Q: Which surface of the target does this minibinder cover? The target is the citrate lyase acyl carrier protein of Formimonas warabiya.

Target sequence: MTLLHRTGVAGTEGKNDILVTIEPAEPGAKLSLELTSPVKYEFGNCIESLVGEMLKIYHIMDAKVVLNDKGAWDFTIRARVETAILRAMA

Starting binder, 90 residues: SKAEKILSSLSPEELKKLGEKFSELLSKIDREEFLDSEDFLETILIFLKEFEKSSNNPIVKQILKNVPSDSEEAFRVVKYGFEKLLKEQQ

The two are predicted to dock like this:
């Protein structure tokens, strides 16, 4: 179990980027993922699954995650989510 | 720059081999070592620009587009971008 000490933010609202905000939540609150994306219909489940995988790697059990996607590729999503996680853990 | 001159003289095959070496290094280097290397990020970005000219690779274009001036976020974009780039070359 990894503790988040603050809100972590990474990325931008620019084209082909994703703005990731990860907020600590109370123990037991579980994960809350909110996604805004121009491709939410086609790829929303894939994006949320990828974000969930990254959170699992860091053993984050309770957090509110807000994702504002502007068409990011999967490697960009991984990069932004990991940066936001590390900033939240600092 | 001398890096631009040297890298622009490499064949596509030489650039591919160099890219494989960069990816291996990126998988082993930690955040602190990356941030301490003033020339490493610059050299990788010059490499990616030369590789794009020879390959017109859409993954390379996305890496270059999403590398911000913030070296912390740049590290992760480059790391995950190279991983995707090399998987697609197999």
């Amino acid at each position: 179990m990894t503790l988040l000490h603050r809100t972590g933010v990474a990325g931008t609202e620019g084209k082909n980027d994703i703005l990731v905000t990860i907020e600590p939540a109370e123990p037991g609150a579980k994960l809350s993922l909110e996604l805004t994306s121009p491709v939410k219909y086609e790829f929303g489940n894939c994006i949320e699954s990828l974000v969930g995988e990254m959170l699992k790697i860091y053993h984050i059990m309770d957090a509110k995650v807000v994702l504002n996607d502007k068409g990011a590729w999967d490697f960009t999503i991984r990069a932004r989510v990991e940066t936001a996680i590390l900033r939240a853990m600092a | 720059s001398k890096a631009e001159k040297i890298l622009s003289s490499l064949s596509p095959e030489e650039l591919k081999k160099l890219g494989e070496k960069f990816s291996e290094l990126l998988s082993k280097i930690d955040r602190e070592e990356f941030l301490d290397s003033e020339d490493f990020l610059e050299t990788i970005l010059i490499f990616l620009k030369e590789f794009e000219k020879s390959s017109n690779n859409p993954i390379v274009k996305q890496i270059l587009k999403n590398v911000p001036s913030d070296s912390e976020e740049a590290f992760r974009v480059v790391k995950y971008g190279f991983e995707k780039l090399l998987k697609e070359q197999q």

A: It covers a mostly helical face, running from the target's aromatic W73 and F75 past A79 to the charged R80, E82 and R87. Binder helices 5 and 6 and the loop between them lie against it. Every structure and outcome here is computed, and none comes from an assay.

Q: The first step changes the binder from K to F at position 65 and V to Q at position 77. Would dropping it mean missing a better binder?

A: No, predicted binding declines. Binder K65 only grazes target K15 and N16, while V77 sits near target F75, A79 and R80. The variant cannot be placed reliably, so the cause is unclear.

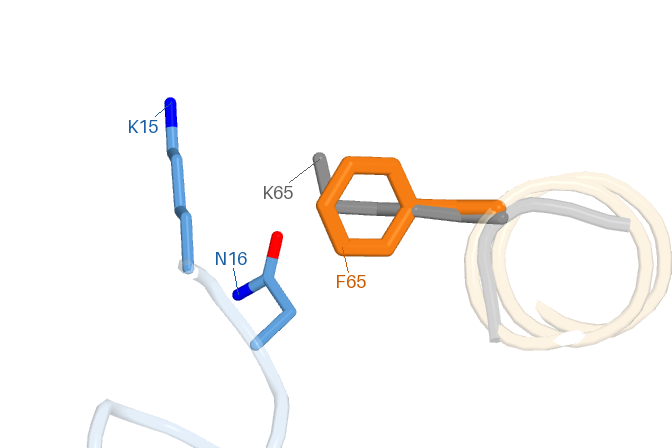
K to F at position 65, overlaid on the earlier pose near target K15 and N16, with the old side chain gray, the new one orange and target residues blue. Each close-up shows one of several predicted models, with close polar atoms joined by dashes; only those that persist from model to model count as bonds in the text.

Q: Does binding rise after P to E at position 68 and Y to N at position 80?

A: No, it is predicted to fall. Binder Y80 rests against target F75, R78, A79 and E82 and hydrogen-bonds to E82, whereas P68 is peripheral. No dependable pose emerges, but asparagine is probably too small to replace the ring.

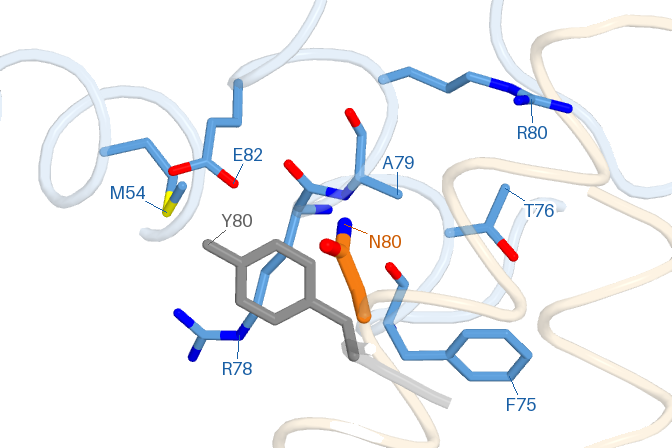
Y to N at position 80, overlaid near target F75, R78, A79 and E82.

Q: Can I order I to V at position 63 with G to V at position 81 without losing binding?

A: No, expect a drop. Binder I63 packs against target F75, which G81 just brushes. Shortening one side chain and adding another might spoil the fit around that ring, though the variant's placement is uncertain.

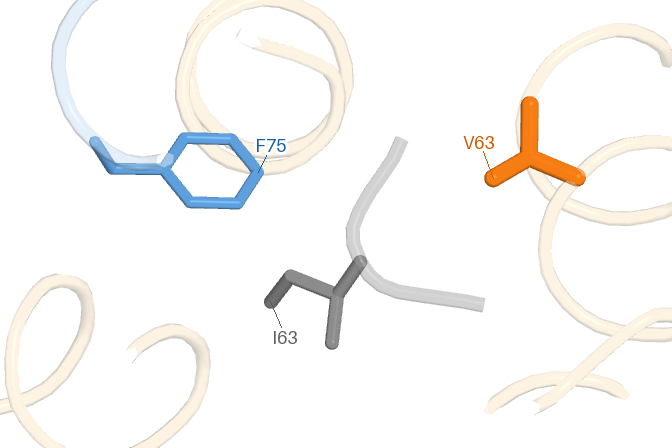
I to V at position 63, overlaid beside target F75.

Q: Will Y to L at position 80 and G to E at position 81 let the binder engage more strongly?

A: No, less strongly in the prediction, and without a trustworthy pose. Leucine cannot make the tyrosine's hydrogen bond to target E82, and glutamate would put a charge near target F75. Either could hurt.

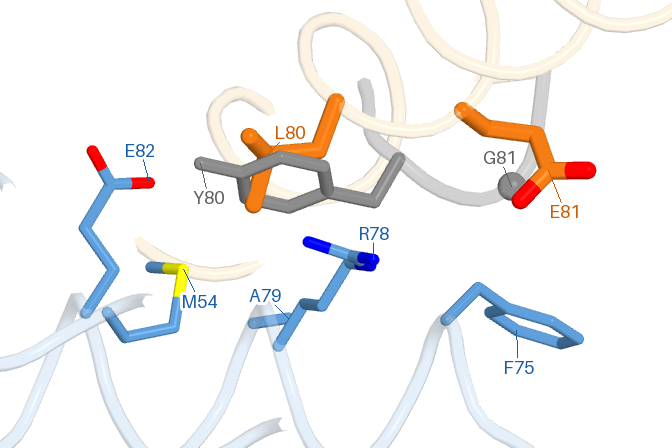
Y to L at position 80 and G to E at position 81, with target F75, R78, A79 and E82.

Q: Do I to K at position 63 and P to R at position 68 make a better binder?

A: No, a worse one by prediction. The new contacts are unresolved, but lysine plausibly suits target F75 less than a hydrophobic residue does, and arginine may be repelled by nearby target R80.

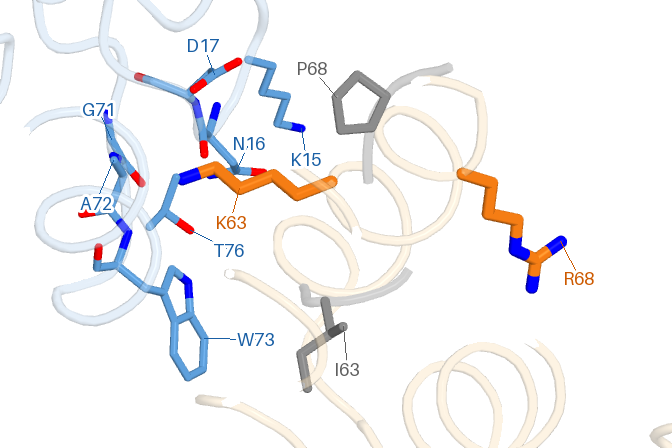
I to K at position 63 and P to R at position 68, overlaid with target N16, D17, W73 and T76.

Q: What happens with P to W at position 68 and Y to I at position 80?

A: Predicted binding goes down, with no reliable placement. Every variant so far that removes binder Y80 has lost ground, suggesting that its broad contact matters, although each carries a second substitution.

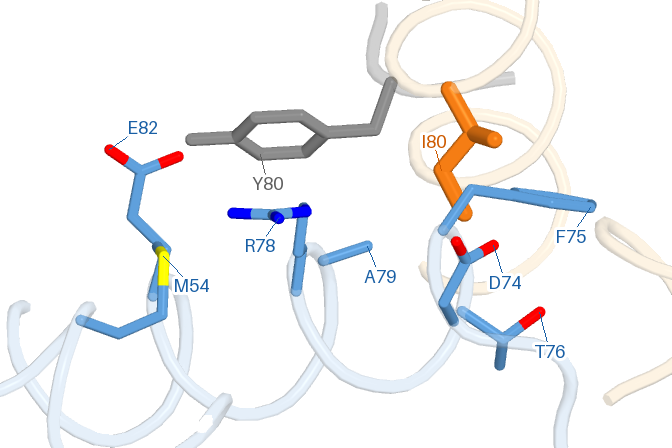
Y to I at position 80, overlaid near target F75, R78, A79 and E82.

Q: I'm tempted to skip E to K at position 4 with I to M at position 63. Would I miss a better binder?

A: Yes, keep it: predicted binding is far better, and this becomes the working design. Position 4 has no lasting target contact before or after. M63 packs against target F75 as isoleucine did, perhaps fitting better because it is longer and more flexible. Binder N66 gains packing against target T76 and V77 against target A79, while P58 leaves target W73. Neither substitution is tested alone.

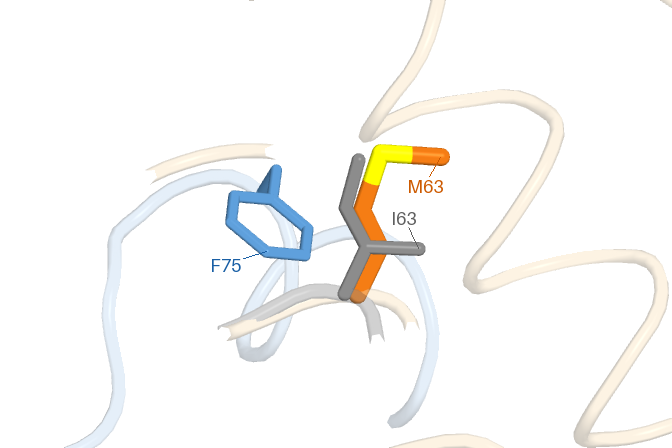
I to M at position 63, beside target F75.

Q: Does binding rise after D to E at position 70 and K to A at position 84?

A: No, computed binding falls. Binder position 70 keeps its salt bridge to target R87. Alanine retains contact with target F75 but loses the lysine's contacts with W73 and D74, including a salt bridge. Binder N66 and E73 also lose contacts, so the cause is hard to locate.

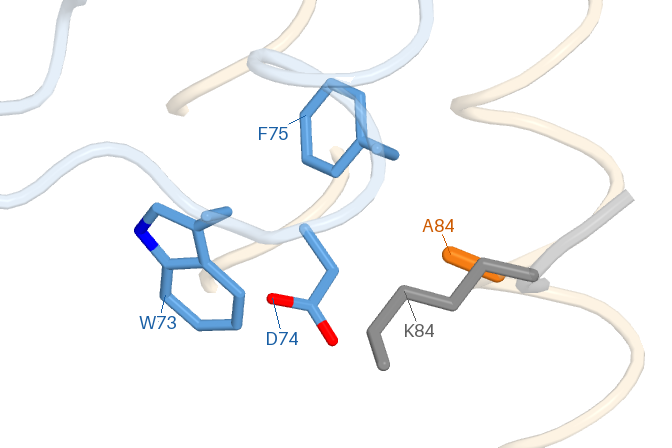
K to A at position 84, with target W73, D74 and F75.

Q: Can I safely order Q to T at position 62 with G to L at position 81?

A: No, a large drop in binding is predicted. Binder Q62 lies against target N16, W73 and F75 and hydrogen-bonds to W73. Threonine may not reach as well, or leucine may crowd target F75, but there is no credible pose to settle it.

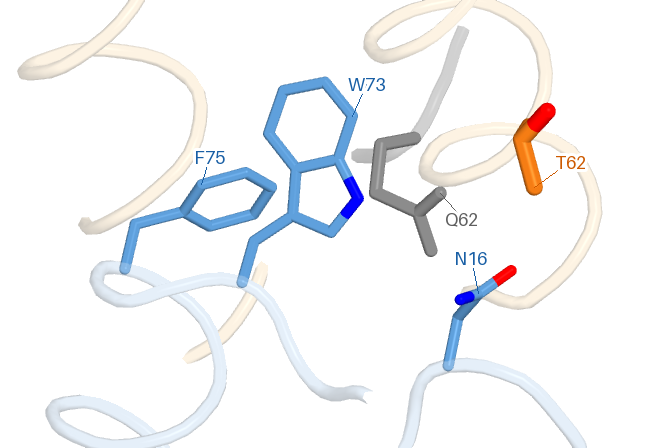
Q to T at position 62, overlaid near target N16, W73 and F75.

Q: Will E to S at position 72 and K to Y at position 84 strengthen engagement?

A: No, modelled binding is far weaker. Tyrosine still covers target W73, D74 and F75, but the salt bridge to D74 goes, as does the one from binder E72 to target R87. Losing both together may be costly.

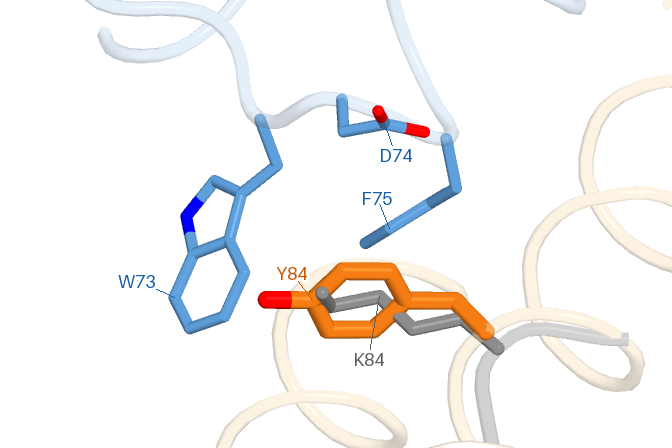
K to Y at position 84, with target W73, D74 and F75.

Q: Do R to V at position 31 and E to N at position 73 improve the binder?

A: No, it is predicted to be much worse, and its position is unresolved. Binder R31 only skims target L86, but E73 pairs with target R80 and R87 and touches A10 and T83. Neutral asparagine cannot form those salt bridges, which seems the likelier problem.

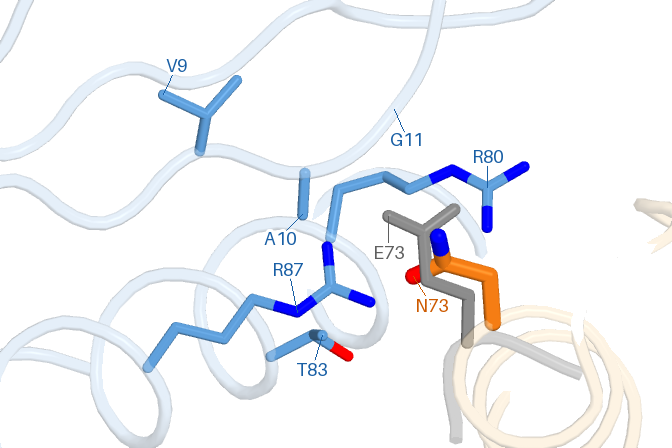
E to N at position 73, overlaid near target A10, R80, T83 and R87.

Q: What happens with K to S at position 28 and N to K at position 66?

A: Binding is expected to go down. Position 28 stays off the interface. Binder N66 hydrogen-bonds to target N16, T76 and R80, whereas lysine reaches toward target K15 and D17 instead. Binder V77 also loses target A79, so the long, charged side chain may disturb the fit.

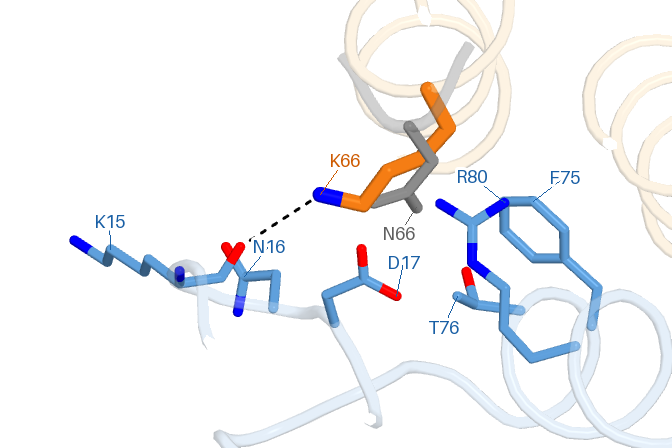
N to K at position 66, with target K15, N16, D17 and T76.

Q: Would I miss anything by dropping Q to E at position 62 with F to Y at position 75?

A: No, predicted binding declines sharply. The binder's own position 75 makes no stable target contact either way. E62 keeps the glutamine's packing but loses its hydrogen bond to target W73, and binder N66 loses bonds to target N16 and T76. A charge may be unwelcome beside this aromatic patch.

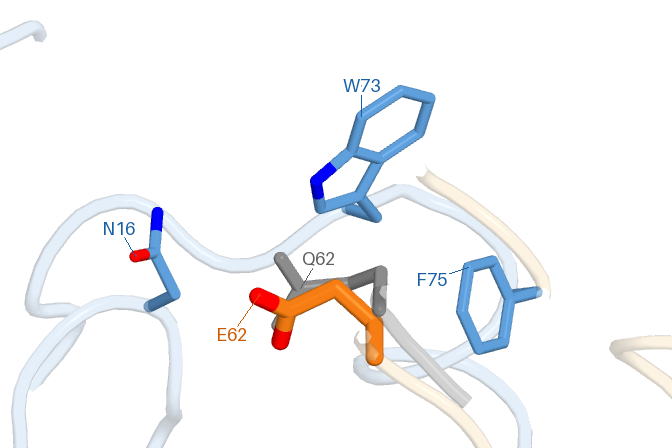
Q to E at position 62, with target N16, W73 and F75.

Q: Does binding rise after N to V at position 66 and V to T at position 77?

A: Yes, it rises in the prediction, and both join the working design. V66 trades hydrogen bonds with target N16 and T76 for packing against N16 and F75, keeping its backbone bond to R80. T77 exchanges contact with target A79 for F75 and a hydrogen bond to R80. The two sites appear to swap polar and nonpolar roles, and their effects cannot be separated.

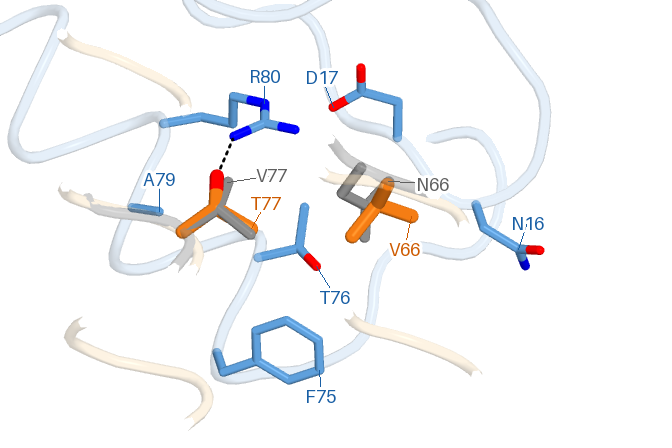
N to V at position 66 and V to T at position 77, with target N16, F75 and R80.

Q: Can I order E to Y at position 73 with R to M at position 76 without worry?

A: No, modelled binding drops. Both new side chains still touch the target, but the salt bridges these positions made to target R80, R87 and E82 vanish, along with a hydrogen bond to the G11 backbone. Packing alone apparently does not compensate.

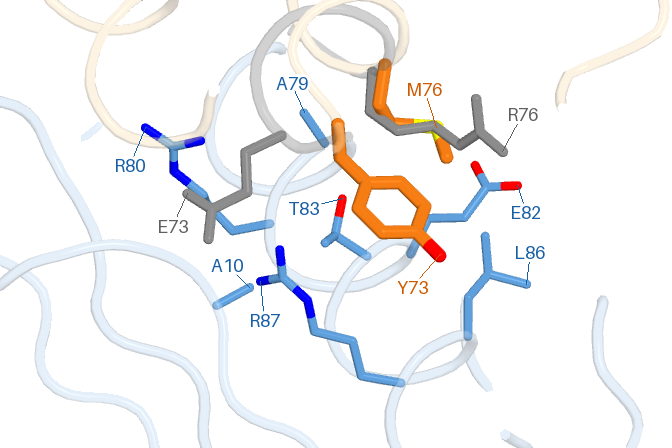
E to Y at position 73 and R to M at position 76, with target R80, E82 and R87.

Q: Will E to P at position 72 and Y to G at position 80 give a stronger hold?

A: No, a far weaker one is predicted, with no convincing pose. Proline removes a partner for target R87 and may distort helix 6, while glycine removes the whole ring that covered target F75, R78, A79 and E82.

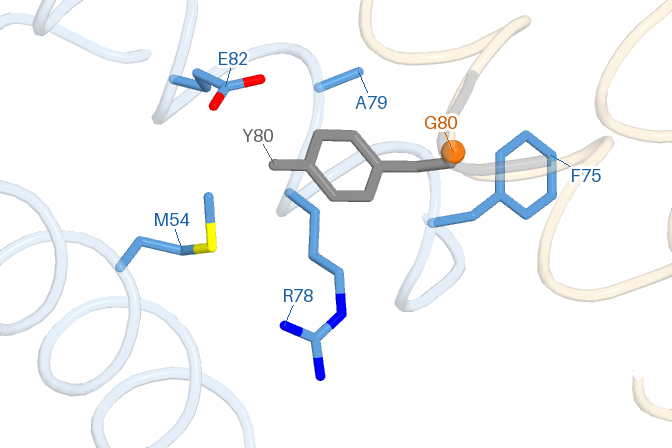
Y to G at position 80, overlaid near target F75, R78, A79 and E82.

Q: Do M to K at position 63 and K to N at position 65 make a better binder?

A: No, the computed result is far worse. Binder K65 hardly meets target N16, while M63 packs against target F75. The new contacts are unknown, but both variants with lysine at 63 fare poorly, consistent with a need for hydrophobic contact.

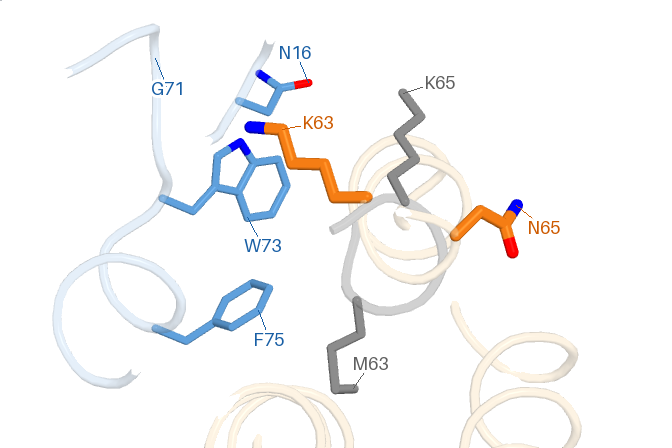
M to K at position 63 and K to N at position 65, overlaid near target N16, W73 and F75.

Q: What happens with Q to N at position 62 and K to S at position 84?

A: Predicted binding stays about level, and the working design is unchanged. N62 keeps target W73 and F75 but loses N16. S84 gives up the salt bridge to target D74 and scarcely reaches F75, so that bridge looks dispensable here.

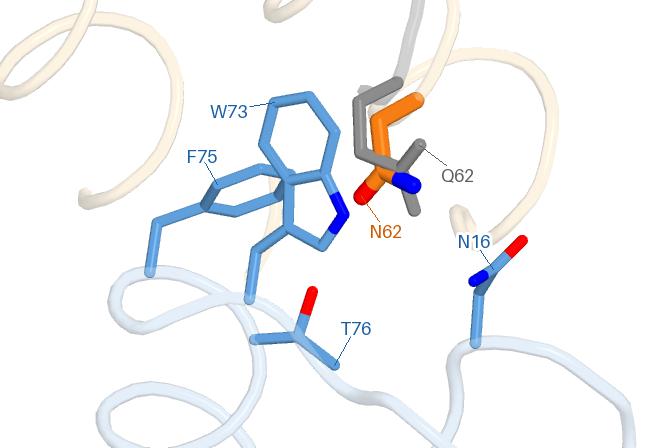
Q to N at position 62, with target N16, W73 and F75.

Q: I'm tempted to drop S to D at position 69 with R to N at position 76. Would I miss a better binder?

A: Yes, it is predicted to bind better, and both enter the working design. N76 still packs against target A79 and E82, replacing the salt bridge to E82 with a hydrogen bond to T83. Position 69 has no persistent contact in either form. Both substitutions make the binder more negative, which may suit target R80 and R87, but the contacts alone do not explain the gain.

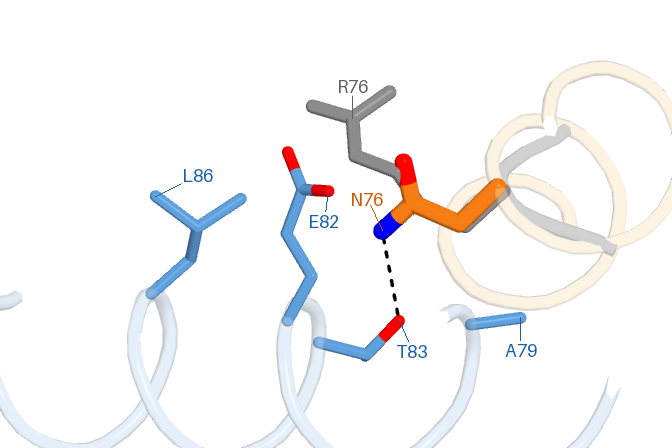
R to N at position 76, with target A79, E82, T83 and L86.

Q: Which design comes out best overall?

A: That one, with far better predicted binding than the start and a confidently modelled interface. It carries K4, M63, V66, D69, N76 and T77.

Final sequence: SKAKKILSSLSPEELKKLGEKFSELLSKIDREEFLDSEDFLETILIFLKEFEKSSNNPIVKQMLKVVPDDSEEAFNTVKYGFEKLLKEQQ

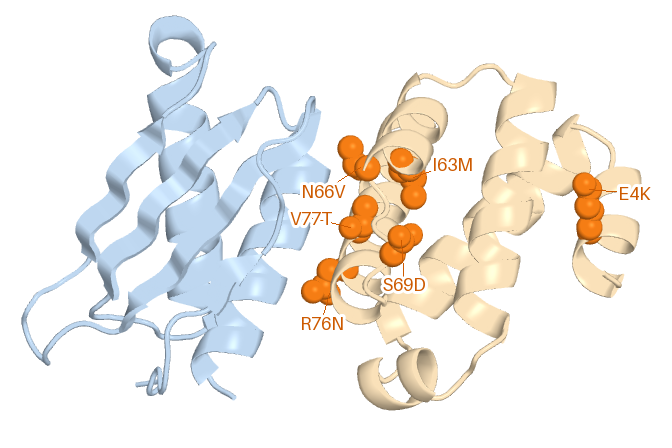
The final complex, with the target pale blue, the binder pale orange and side chains that differ from the start as orange spheres.

Q: What does this target want from a binder?

A: The predictions favor uncharged packing around target F75: methionine at binder position 63, valine at 66, tyrosine at 80 and a neutral amide at 62. They favor acidic residues at binder positions 70, 72 and 73 facing target R87, with E73 and T77 also engaging target R80. Asparagine serves at position 76, and the lysine at 84 appears replaceable in at least one setting.

They argue against charge at binder positions 62, 63 or 66, replacing Y80, enlarging G81, and removing the acids at 72 or 73. Because every step pairs two substitutions, each single-position preference remains an inference.